# Mutations in a minibinder against a Duganella DUF6968 domain-containing protein

Target sequence: MVAKLEYKKNMMKIDNPTVIATHDFIWYKNDGTTVPMQIMIGAPYRQDTDWACPCAIFGFEGRYADIMGISSIQALSLAISLVKERLRWMIETGEVLDLSQDGKHIGAEFIESLFGGR

Starting binder sequence: SEEERIRELERAMKELAKEVRRLERRVERMAEAIASGEAEGEAAERRLRELEEELFEVSIELFDVKMERKHLVARVTLREAMRRRLGGQ

Backbone model:
């Protein structure tokens, strides 16, 4: 079923994006290993008549295809939203994240706070 | 067209959601069978891990399709709003 669905992400990933924001985490995998993880937002850039914004979760899925928007603001906002939602998804599905190896796990409330919510 | 792509993504979301639910039920049934002793041994545990891995992969795919649809809708919406202000009456 899944293999028969023909949808493809845009494969655009600009080389050496200008990094504008990052945040580090530690991911405690179920197999007992720990993985340094870093979210990254890059500077939006002009792509034809639209804009594109690099983003990544290194240690998890790595670089995503650059996020398209009609304006630089929209591209940036959508890229930030993708990274935020992916982190929330990790927490909601039971993945264990930490800021340091103190064993103080972070939850959805920390993710909201990190991205400027309550 | 963008509208056709949105409908394509919506169909993919529906199919992936059905697969997620199917896999969730299979994981639940296997976990219950192991807990109750109806299934036991390394083969049963391996089968549960295989189902859980498949569920994880399909769940990621569903999330990706949802995000692509959301982003495309956002672009169409803003393009329409700008067209009305710049090229409208």
């Amino acid at each position: 079923m899944v293999a028969k669905l023909e949808y493809k992400k845009n494969m655009m990933k600009i080389d050496n994006p200008t990094v504008i924001a990052t945040h580090d985490f530690i991911w405690y995998k179920n197999d007992g290993t720990t993985v340094p993880m870093q979210i990254m937002i890059g500077a939006p850039y002009r792509q034809d008549t639209d804009w594109a914004c690099p983003c990544a979760i290194f240690g998890f899925e790595g670089r995503y295809a650059d996020i398209m928007g009609i304006s630089s603001i929209q591209a940036l906002s959508l890229a930030i939203s993708l990274v935020k939602e992916r982190l929330r998804w990790m927490i909601e599905t039971g993945e264990v994240l930490d800021l340091s190896q103190d064993g103080k796990h972070i939850g959805a409330e920390f993710i909201e706070s990190l991205f400027g919510g309550r | 067209s963008e509208e056709e792509r949105i409908r394509e993504l919506e169909r993919a979301m529906k199919e992936l959601a059905k697969e997620v639910r199917r896999l969730e039920r299979r994981v639940e049934r296997m976990a219950e069978a192991i807990a109750s002793g109806e299934a036991e041994g390394e083969a049963a545990e391996r089968r549960l891990r295989e189902l859980e891995e498949e569920l994880f992969e399909v769940s990621i795919e569903l999330f990706d399709v949802k995000m692509e649809r959301k982003h495309l809708v956002a672009r169409v919406t803003l393009r329409e709003a700008m067209r009305r202000r710049l090229g409208g009456q």

All structures and changes in binding described here were computed, not measured.

## Round 1: p.Glu8Met and p.Val65Trp

The mutations modeled here were p.Glu8Met and p.Val65Trp, and they appeared to leave binding about the same. In the binder's first helix, position 8 went from brushing target Glu6 to brushing target Leu5. In its second helix, Val65 had rested against target Tyr7, whereas the bulkier tryptophan lay against target Leu5. Binder Arg79 lost its salt bridge to target Asp50. Neither mutation was kept.

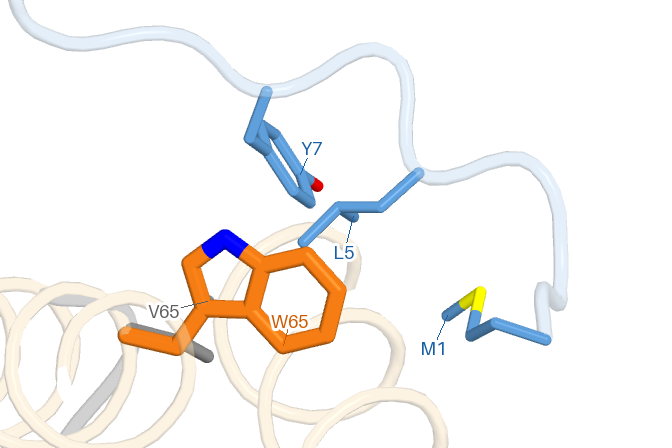
Close-up of p.Val65Trp, with the old side chain gray, the new one orange, and target Met1, Leu5 and Tyr7 blue. Here and below, any dashes link polar atoms that lie close in one sampled model; the text counts only contacts that most of the models share.

## Round 2: p.Arg75Tyr

The predicted verdict on p.Arg75Tyr was detrimental. Binder Arg75, in the second helix, had lain along target Met68, Gly69 and Ile70 and paired with target Asp50. Tyrosine hydrogen-bonded to that aspartate but lost the methionine contact. Binder Arg79 also lost its salt bridge, while binder Lys70 gained a hydrogen bond to target Ser81. A rigid, neutral ring may have suited this patch less than a flexible cation, and arginine stayed.

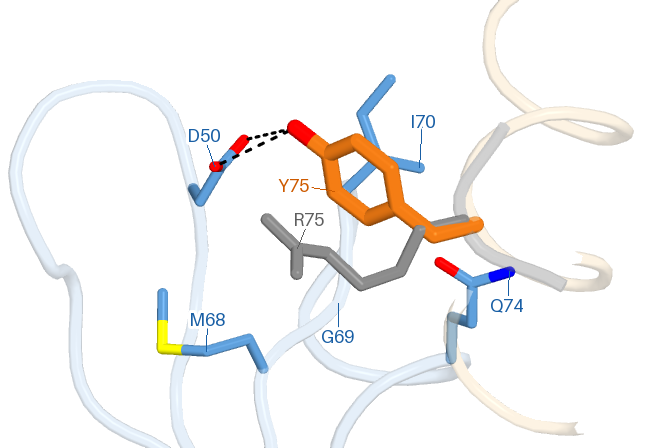
Close-up of p.Arg75Tyr with target Asp50, Met68, Gly69 and Ile70.

## Round 3: p.Lys70Gln

Predicted binding after p.Lys70Gln was worse than that of the best design so far, still the starting sequence. Binder Lys70, in the second helix, had only grazed target Ser81. The variant could not be placed reliably on the target, so contacts did not explain the loss. It was dropped.

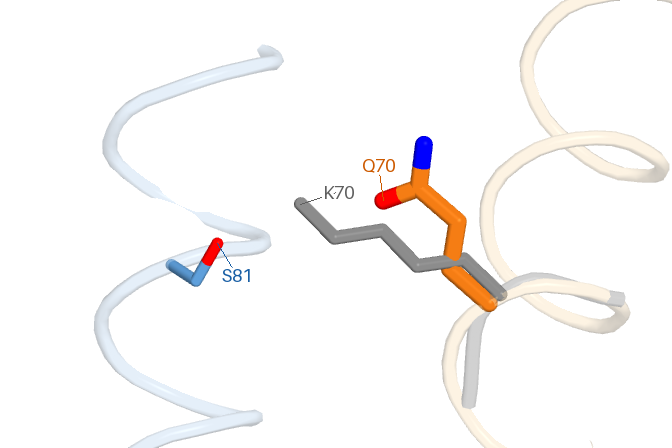
The p.Lys70Gln variant laid onto the earlier design's pose, with target Ser81.

## Round 4: p.Phe56Lys

In our computational screen, p.Phe56Lys was predicted to strengthen binding. Binder Phe56, in the second helix, had leaned on target Trp89, whereas lysine formed a salt bridge with target Glu95. Binder Asp64 paired with target Lys8 and no longer sat near the like-charged target Glu61, and contact with target Leu82 passed from binder His71 to binder Phe63. Better charge pairing plausibly outweighed the lost aromatic contact. The mutation was carried forward.

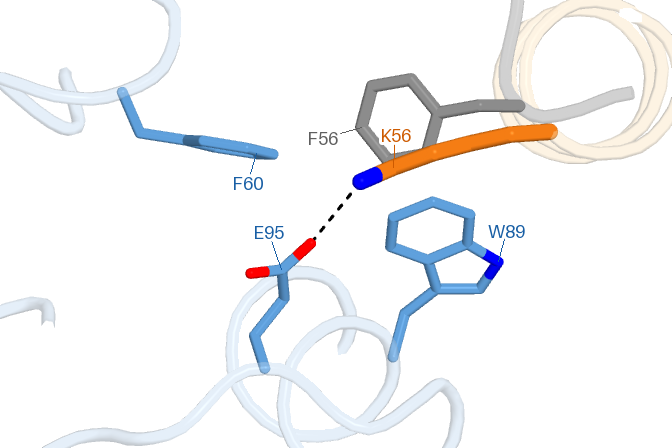
Close-up of p.Phe56Lys with target Phe60, Trp89 and Glu95.

## Round 5: p.Ser59Phe and p.His71Val

For this binder, p.Ser59Phe with p.His71Val greatly hindered predicted binding. In the second helix, binder Ser59 had lightly touched target Trp89, and binder His71 had nestled against target Ile67 and Leu78. No reliable complex emerged for the variant. Phenylalanine may have crowded the tryptophan, or the short valine may have left a gap, but their effects were not separated. Both were discarded.

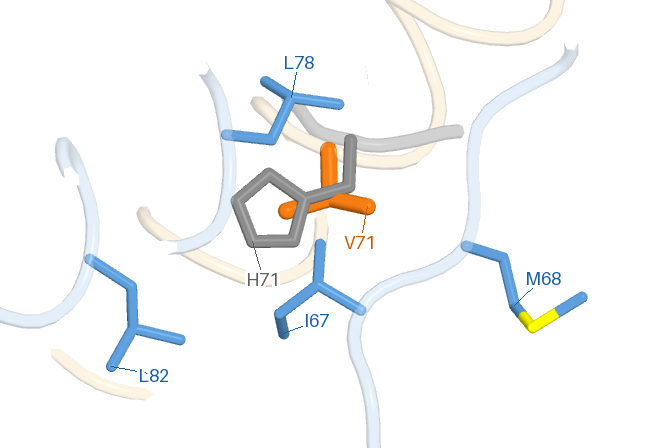
Close-up of p.His71Val with target Ile67, Met68, Leu78 and Leu82.

## Round 6: p.Ile60Leu and p.Phe63His

Modeled together, p.Ile60Leu and p.Phe63His appeared to enhance binding greatly. In the second helix, binder Leu60 lay against target Arg86 and Trp89, as isoleucine had. Binder His63 kept phenylalanine's packing against target Glu85, Arg86 and Trp89, though not Leu82, and added hydrogen bonds to target Arg86 and the Glu85 backbone.

Binder Lys56 gained packing and hydrogen bonds with target Thr93, while binder Leu16 and Asp64 let go of target Val2 and Lys8, respectively. A polar ring plausibly suited this partly charged surface, although neither mutation was tested alone. Both were carried forward.

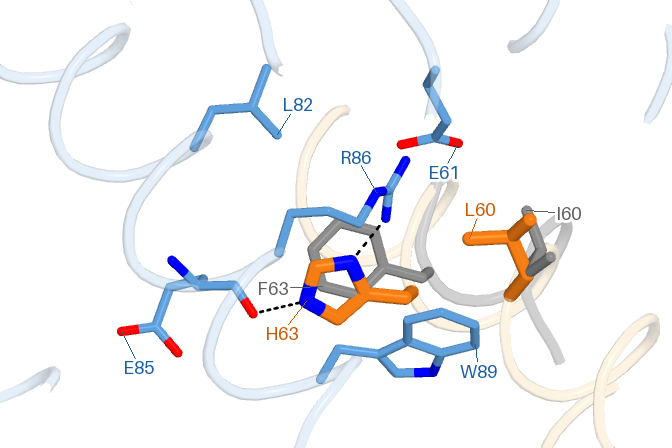
Close-up of p.Phe63His and p.Ile60Leu with target Glu85, Arg86 and Trp89.

## Round 7: p.Leu60Lys

The computed verdict on p.Leu60Lys was detrimental. Lysine preserved leucine's packing against target Arg86 and Trp89 and paired with target Glu61, but brought a positive charge close to that arginine. Repulsion may have outweighed both the new salt bridge and the contacts that binder Glu68 and Leu72 gained with target Lys9 and Tyr7. Leucine stayed.

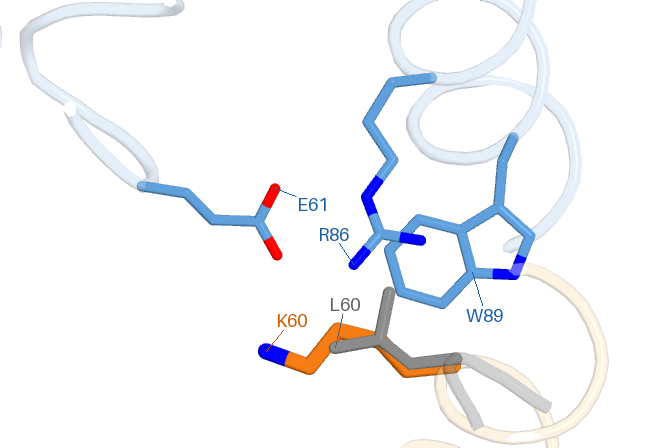
Close-up of p.Leu60Lys with target Glu61, Arg86 and Trp89.

## Round 8: p.Val65Glu

Predicted binding after p.Val65Glu was on par with that of the best design so far. Binder Val65 no longer had a lasting target contact, and glutamate found none. Binder His71 regained target Leu82 without evident benefit, and valine was retained.

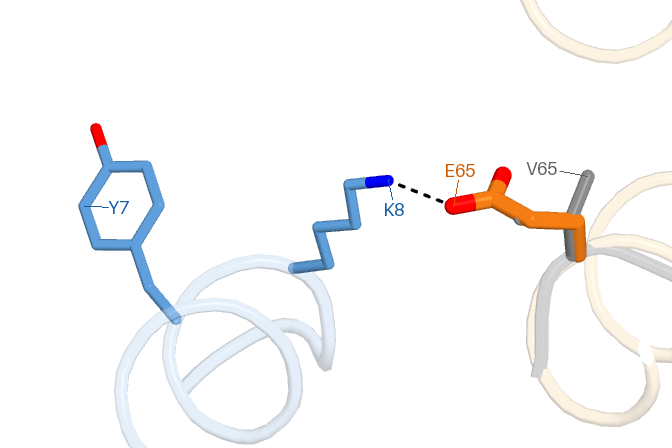
Close-up of p.Val65Glu with target Tyr7 and Lys8.

## Round 9: p.Glu8Gly

In our screen, p.Glu8Gly was predicted to leave binding essentially unchanged. Neither residue engaged the target consistently, and glycine's tendency to loosen helices carried no apparent cost. The mutation was not kept.

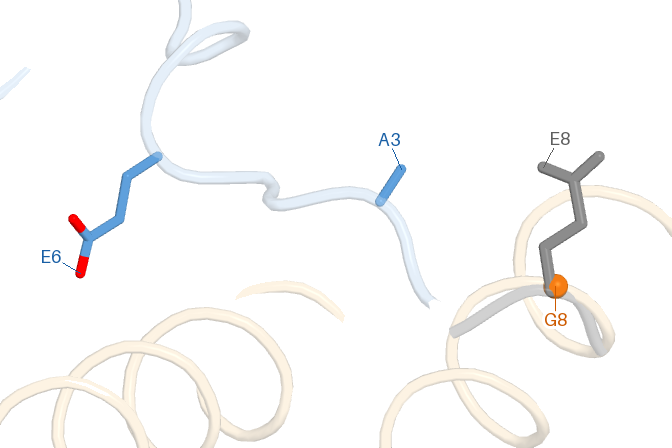
Close-up of p.Glu8Gly with target Ala3 and Glu6.

## Round 10: p.Lys70Gln

For the binder as it now stood, p.Lys70Gln was predicted to be binding-neutral. Lysine's hydrogen bond to target Ser81 gave way to a glancing contact, suggesting that the bond was dispensable. The contrast with round 3 showed that a mutation's effect could depend on the surrounding design. Lysine stayed.

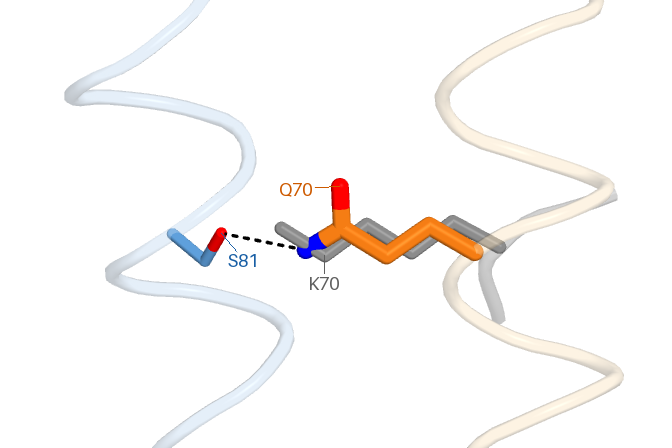
Close-up of p.Lys70Gln with target Ser81.

## Round 11: p.Arg5Glu and p.His63Tyr

The pair modeled here was p.Arg5Glu and p.His63Tyr, and it appeared to impair binding severely. Binder position 5, in the first helix, had no stable contact before or after. Binder Tyr63 still touched target Glu85 and Arg86 but lost histidine's hydrogen bonds and its packing against target Trp89. The binder shifted, bringing its first helix against target Leu5 and Tyr7, and its Lys56 lost target Thr93. The larger ring may have fitted poorly. Both mutations were rejected.

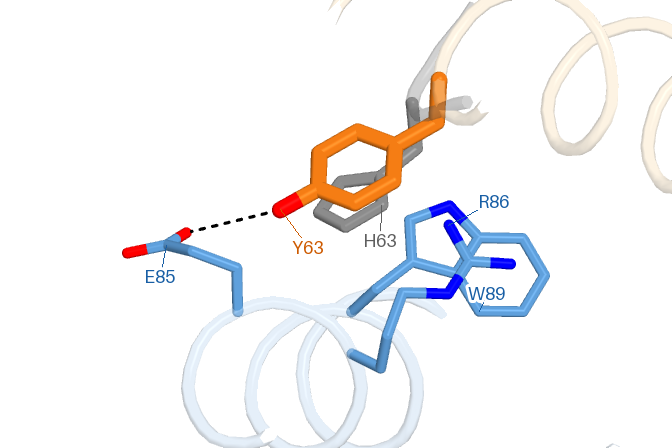
Close-up of p.His63Tyr with target Glu85, Arg86 and Trp89.

## Round 12: p.Glu61Asp and p.His63Tyr

The predicted verdict on p.Glu61Asp with p.His63Tyr was strongly detrimental. Binder Glu61, in the second helix, had lacked a steady partner, and aspartate only skimmed target Lys4. This time binder Tyr63 retained the packing and the backbone hydrogen bond to target Glu85. However, its hydrogen bond to target Arg86 was again missing, as was binder Lys56's hold on target Thr93. These shared losses pointed toward tyrosine as the cause. Neither mutation was kept.

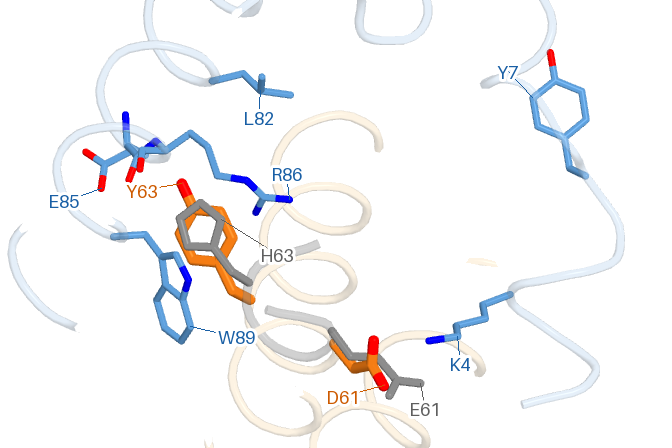
Close-up of p.His63Tyr and p.Glu61Asp with target Lys4, Glu85, Arg86 and Trp89.

## Round 13: p.Ala12Met

Computed binding after p.Ala12Met roughly matched that of the best design so far. This first-helix position made no persistent target contact, even with methionine's longer reach. Alanine remained.

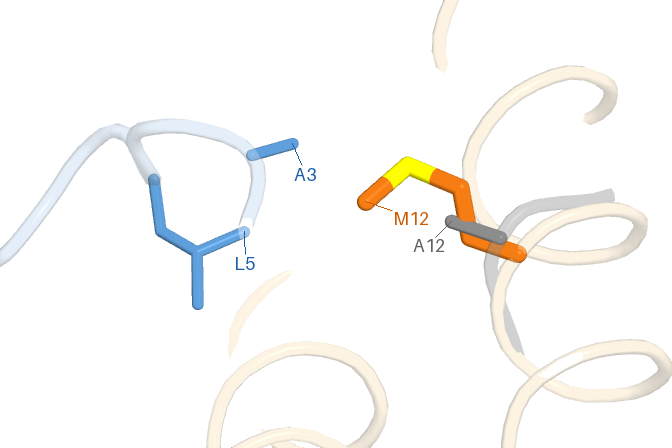
Close-up of p.Ala12Met with target Ala3 and Leu5.

## Round 14: p.Lys70Arg

Our screen predicted that p.Lys70Arg would leave binding about the same. Arginine preserved the positive charge and the hydrogen bond to target Ser81, and binder Asp64 regained its salt bridge to target Lys8. This conservative mutation was not adopted.

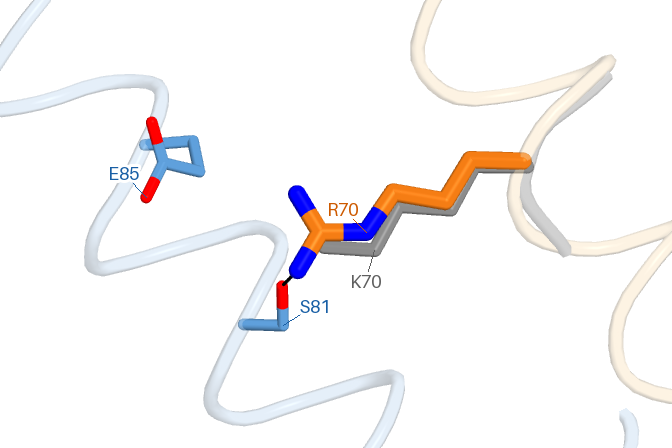
Close-up of p.Lys70Arg with target Ser81 and Glu85.

## Round 15: p.Lys70Leu

For this binder, p.Lys70Leu was binding-neutral in the predictions. The nonpolar side chain gave up the hydrogen bond to target Ser81, again suggesting that it mattered little. Binder Arg75 recovered a salt bridge to target Asp50, which had lapsed in the best design so far. Lysine was retained.

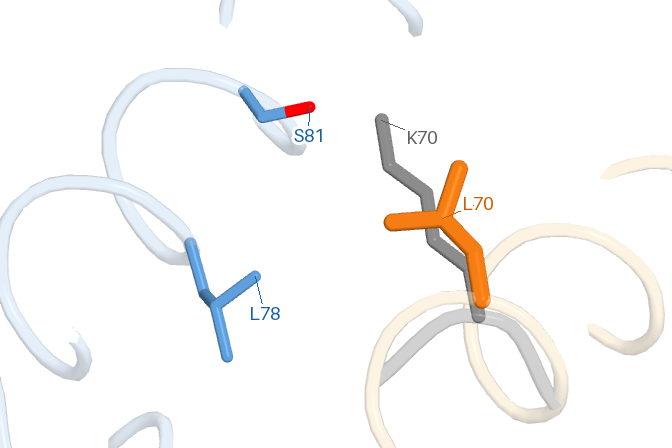
Close-up of p.Lys70Leu with target Leu78 and Ser81.

## Round 16: p.Arg5Glu

Modeled alone, p.Arg5Glu appeared to leave binding unaffected and was not kept. Neither charge found a lasting partner on the target. This strengthened the inference that p.His63Tyr drove the loss in round 11.

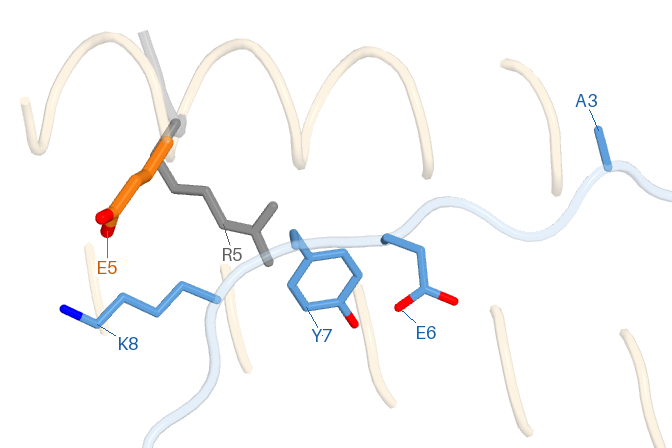
Close-up of p.Arg5Glu with target Ala3, Glu6, Tyr7 and Lys8.

## Round 17: p.Glu61Ile

The computed verdict on p.Glu61Ile was inconsequential. Where glutamate had been unengaged, isoleucine settled against target Met1. The pose shifted, and binder Glu68 formed a salt bridge with target Lys9. These contacts near the target's N-terminus apparently added little, and glutamate stayed.

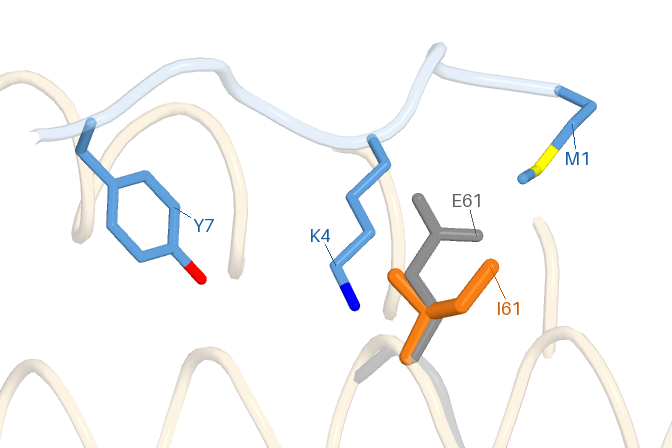
Close-up of p.Glu61Ile with target Met1, Lys4 and Tyr7.

## Round 18: p.Ala12Glu and p.Glu61Met

Predicted binding after p.Ala12Glu and p.Glu61Met was level with that of the best design so far. Neither binder position held a steady target contact before or after, which probably explained their tolerance of altered charge. The pair was not carried forward.

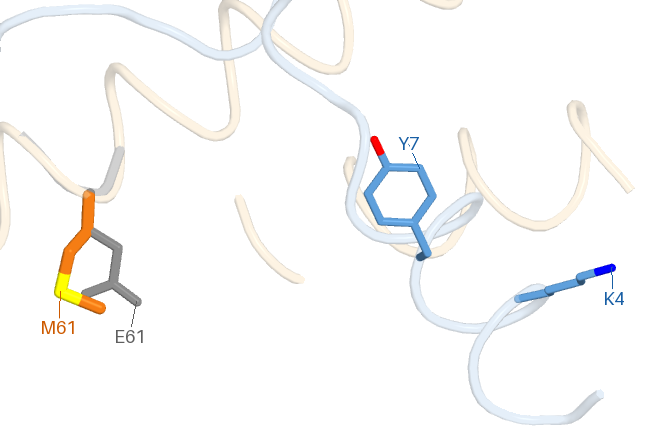
Close-up of p.Glu61Met with target Lys4 and Tyr7.

## Round 19: p.Leu78Arg

In our screen, p.Leu78Arg was predicted to leave binding largely unchanged. Binder Leu78, late in the second helix, had rested on target Ile70 and Gln74. Arginine lost the glutamine contact but stayed against the isoleucine, hydrogen-bonded to its backbone and paired with target Asp50. The pose shifted: binder Leu55 met target Trp89, and binder Lys56 traded target Thr93 for target Phe60 and Glu61. Gains and losses may have canceled, and leucine stayed.

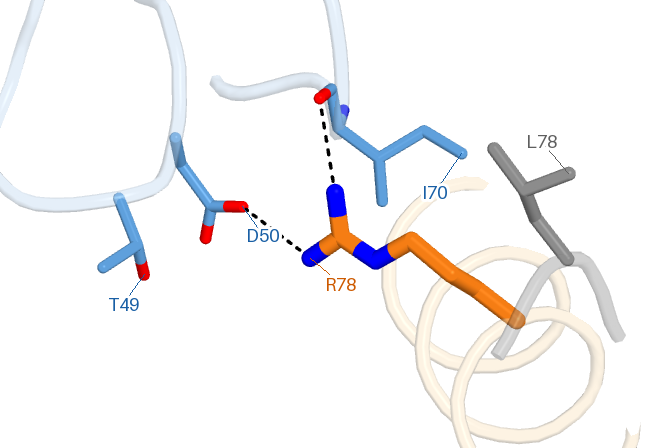
Close-up of p.Leu78Arg, with the old binder laid onto the new pose beside target Thr49, Asp50 and Ile70.

## Final design

The best design overall came from round 6. It carried p.Phe56Lys, p.Ile60Leu and p.Phe63His, had a confidently modeled interface, and was predicted to bind far better than the starting binder.

Final binder sequence: SEEERIRELERAMKELAKEVRRLERRVERMAEAIASGEAEGEAAERRLRELEEELKEVSLELHDVKMERKHLVARVTLREAMRRRLGGQ

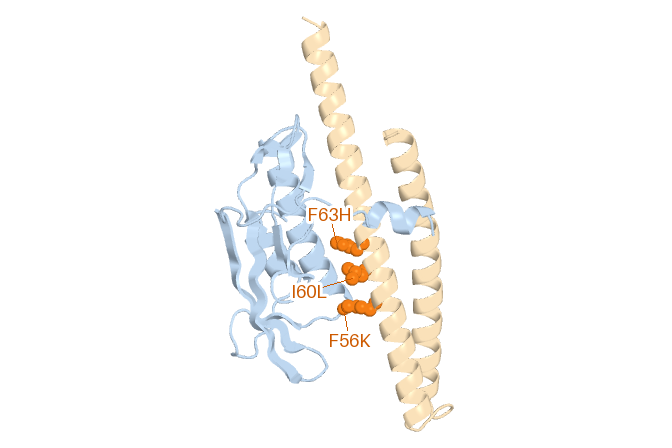
The whole final complex, with the target pale blue, the binder pale orange and the side chains that differ from the start as orange spheres.

## What the predictions favored

The binder's second helix carried the interface. The predictions favored lysine at binder position 56, reaching target Thr93 and Glu95. They also favored uncharged leucine at 60 together with a compact, hydrogen-bonding histidine at 63, covering target Glu85, Arg86 and Trp89. Farther along, binder Met67, His71 and Ala74 covered a hydrophobic patch formed by target Ile67, Leu78 and Leu82. Binder Arg75, Leu78 and Arg79 gathered around target Ile70, with arginine preferred over tyrosine at 75.

The predictions argued against tyrosine at binder position 63, lysine at 60 beside target Arg86, and the combination of p.Ser59Phe and p.His71Val. Binder positions 5, 8, 12, 61 and 65 tolerated mutation without benefit, as did 70 in the improved design. Added salt bridges did not reliably improve predicted binding, so each was best judged alongside the neighboring charges and the contacts it displaced.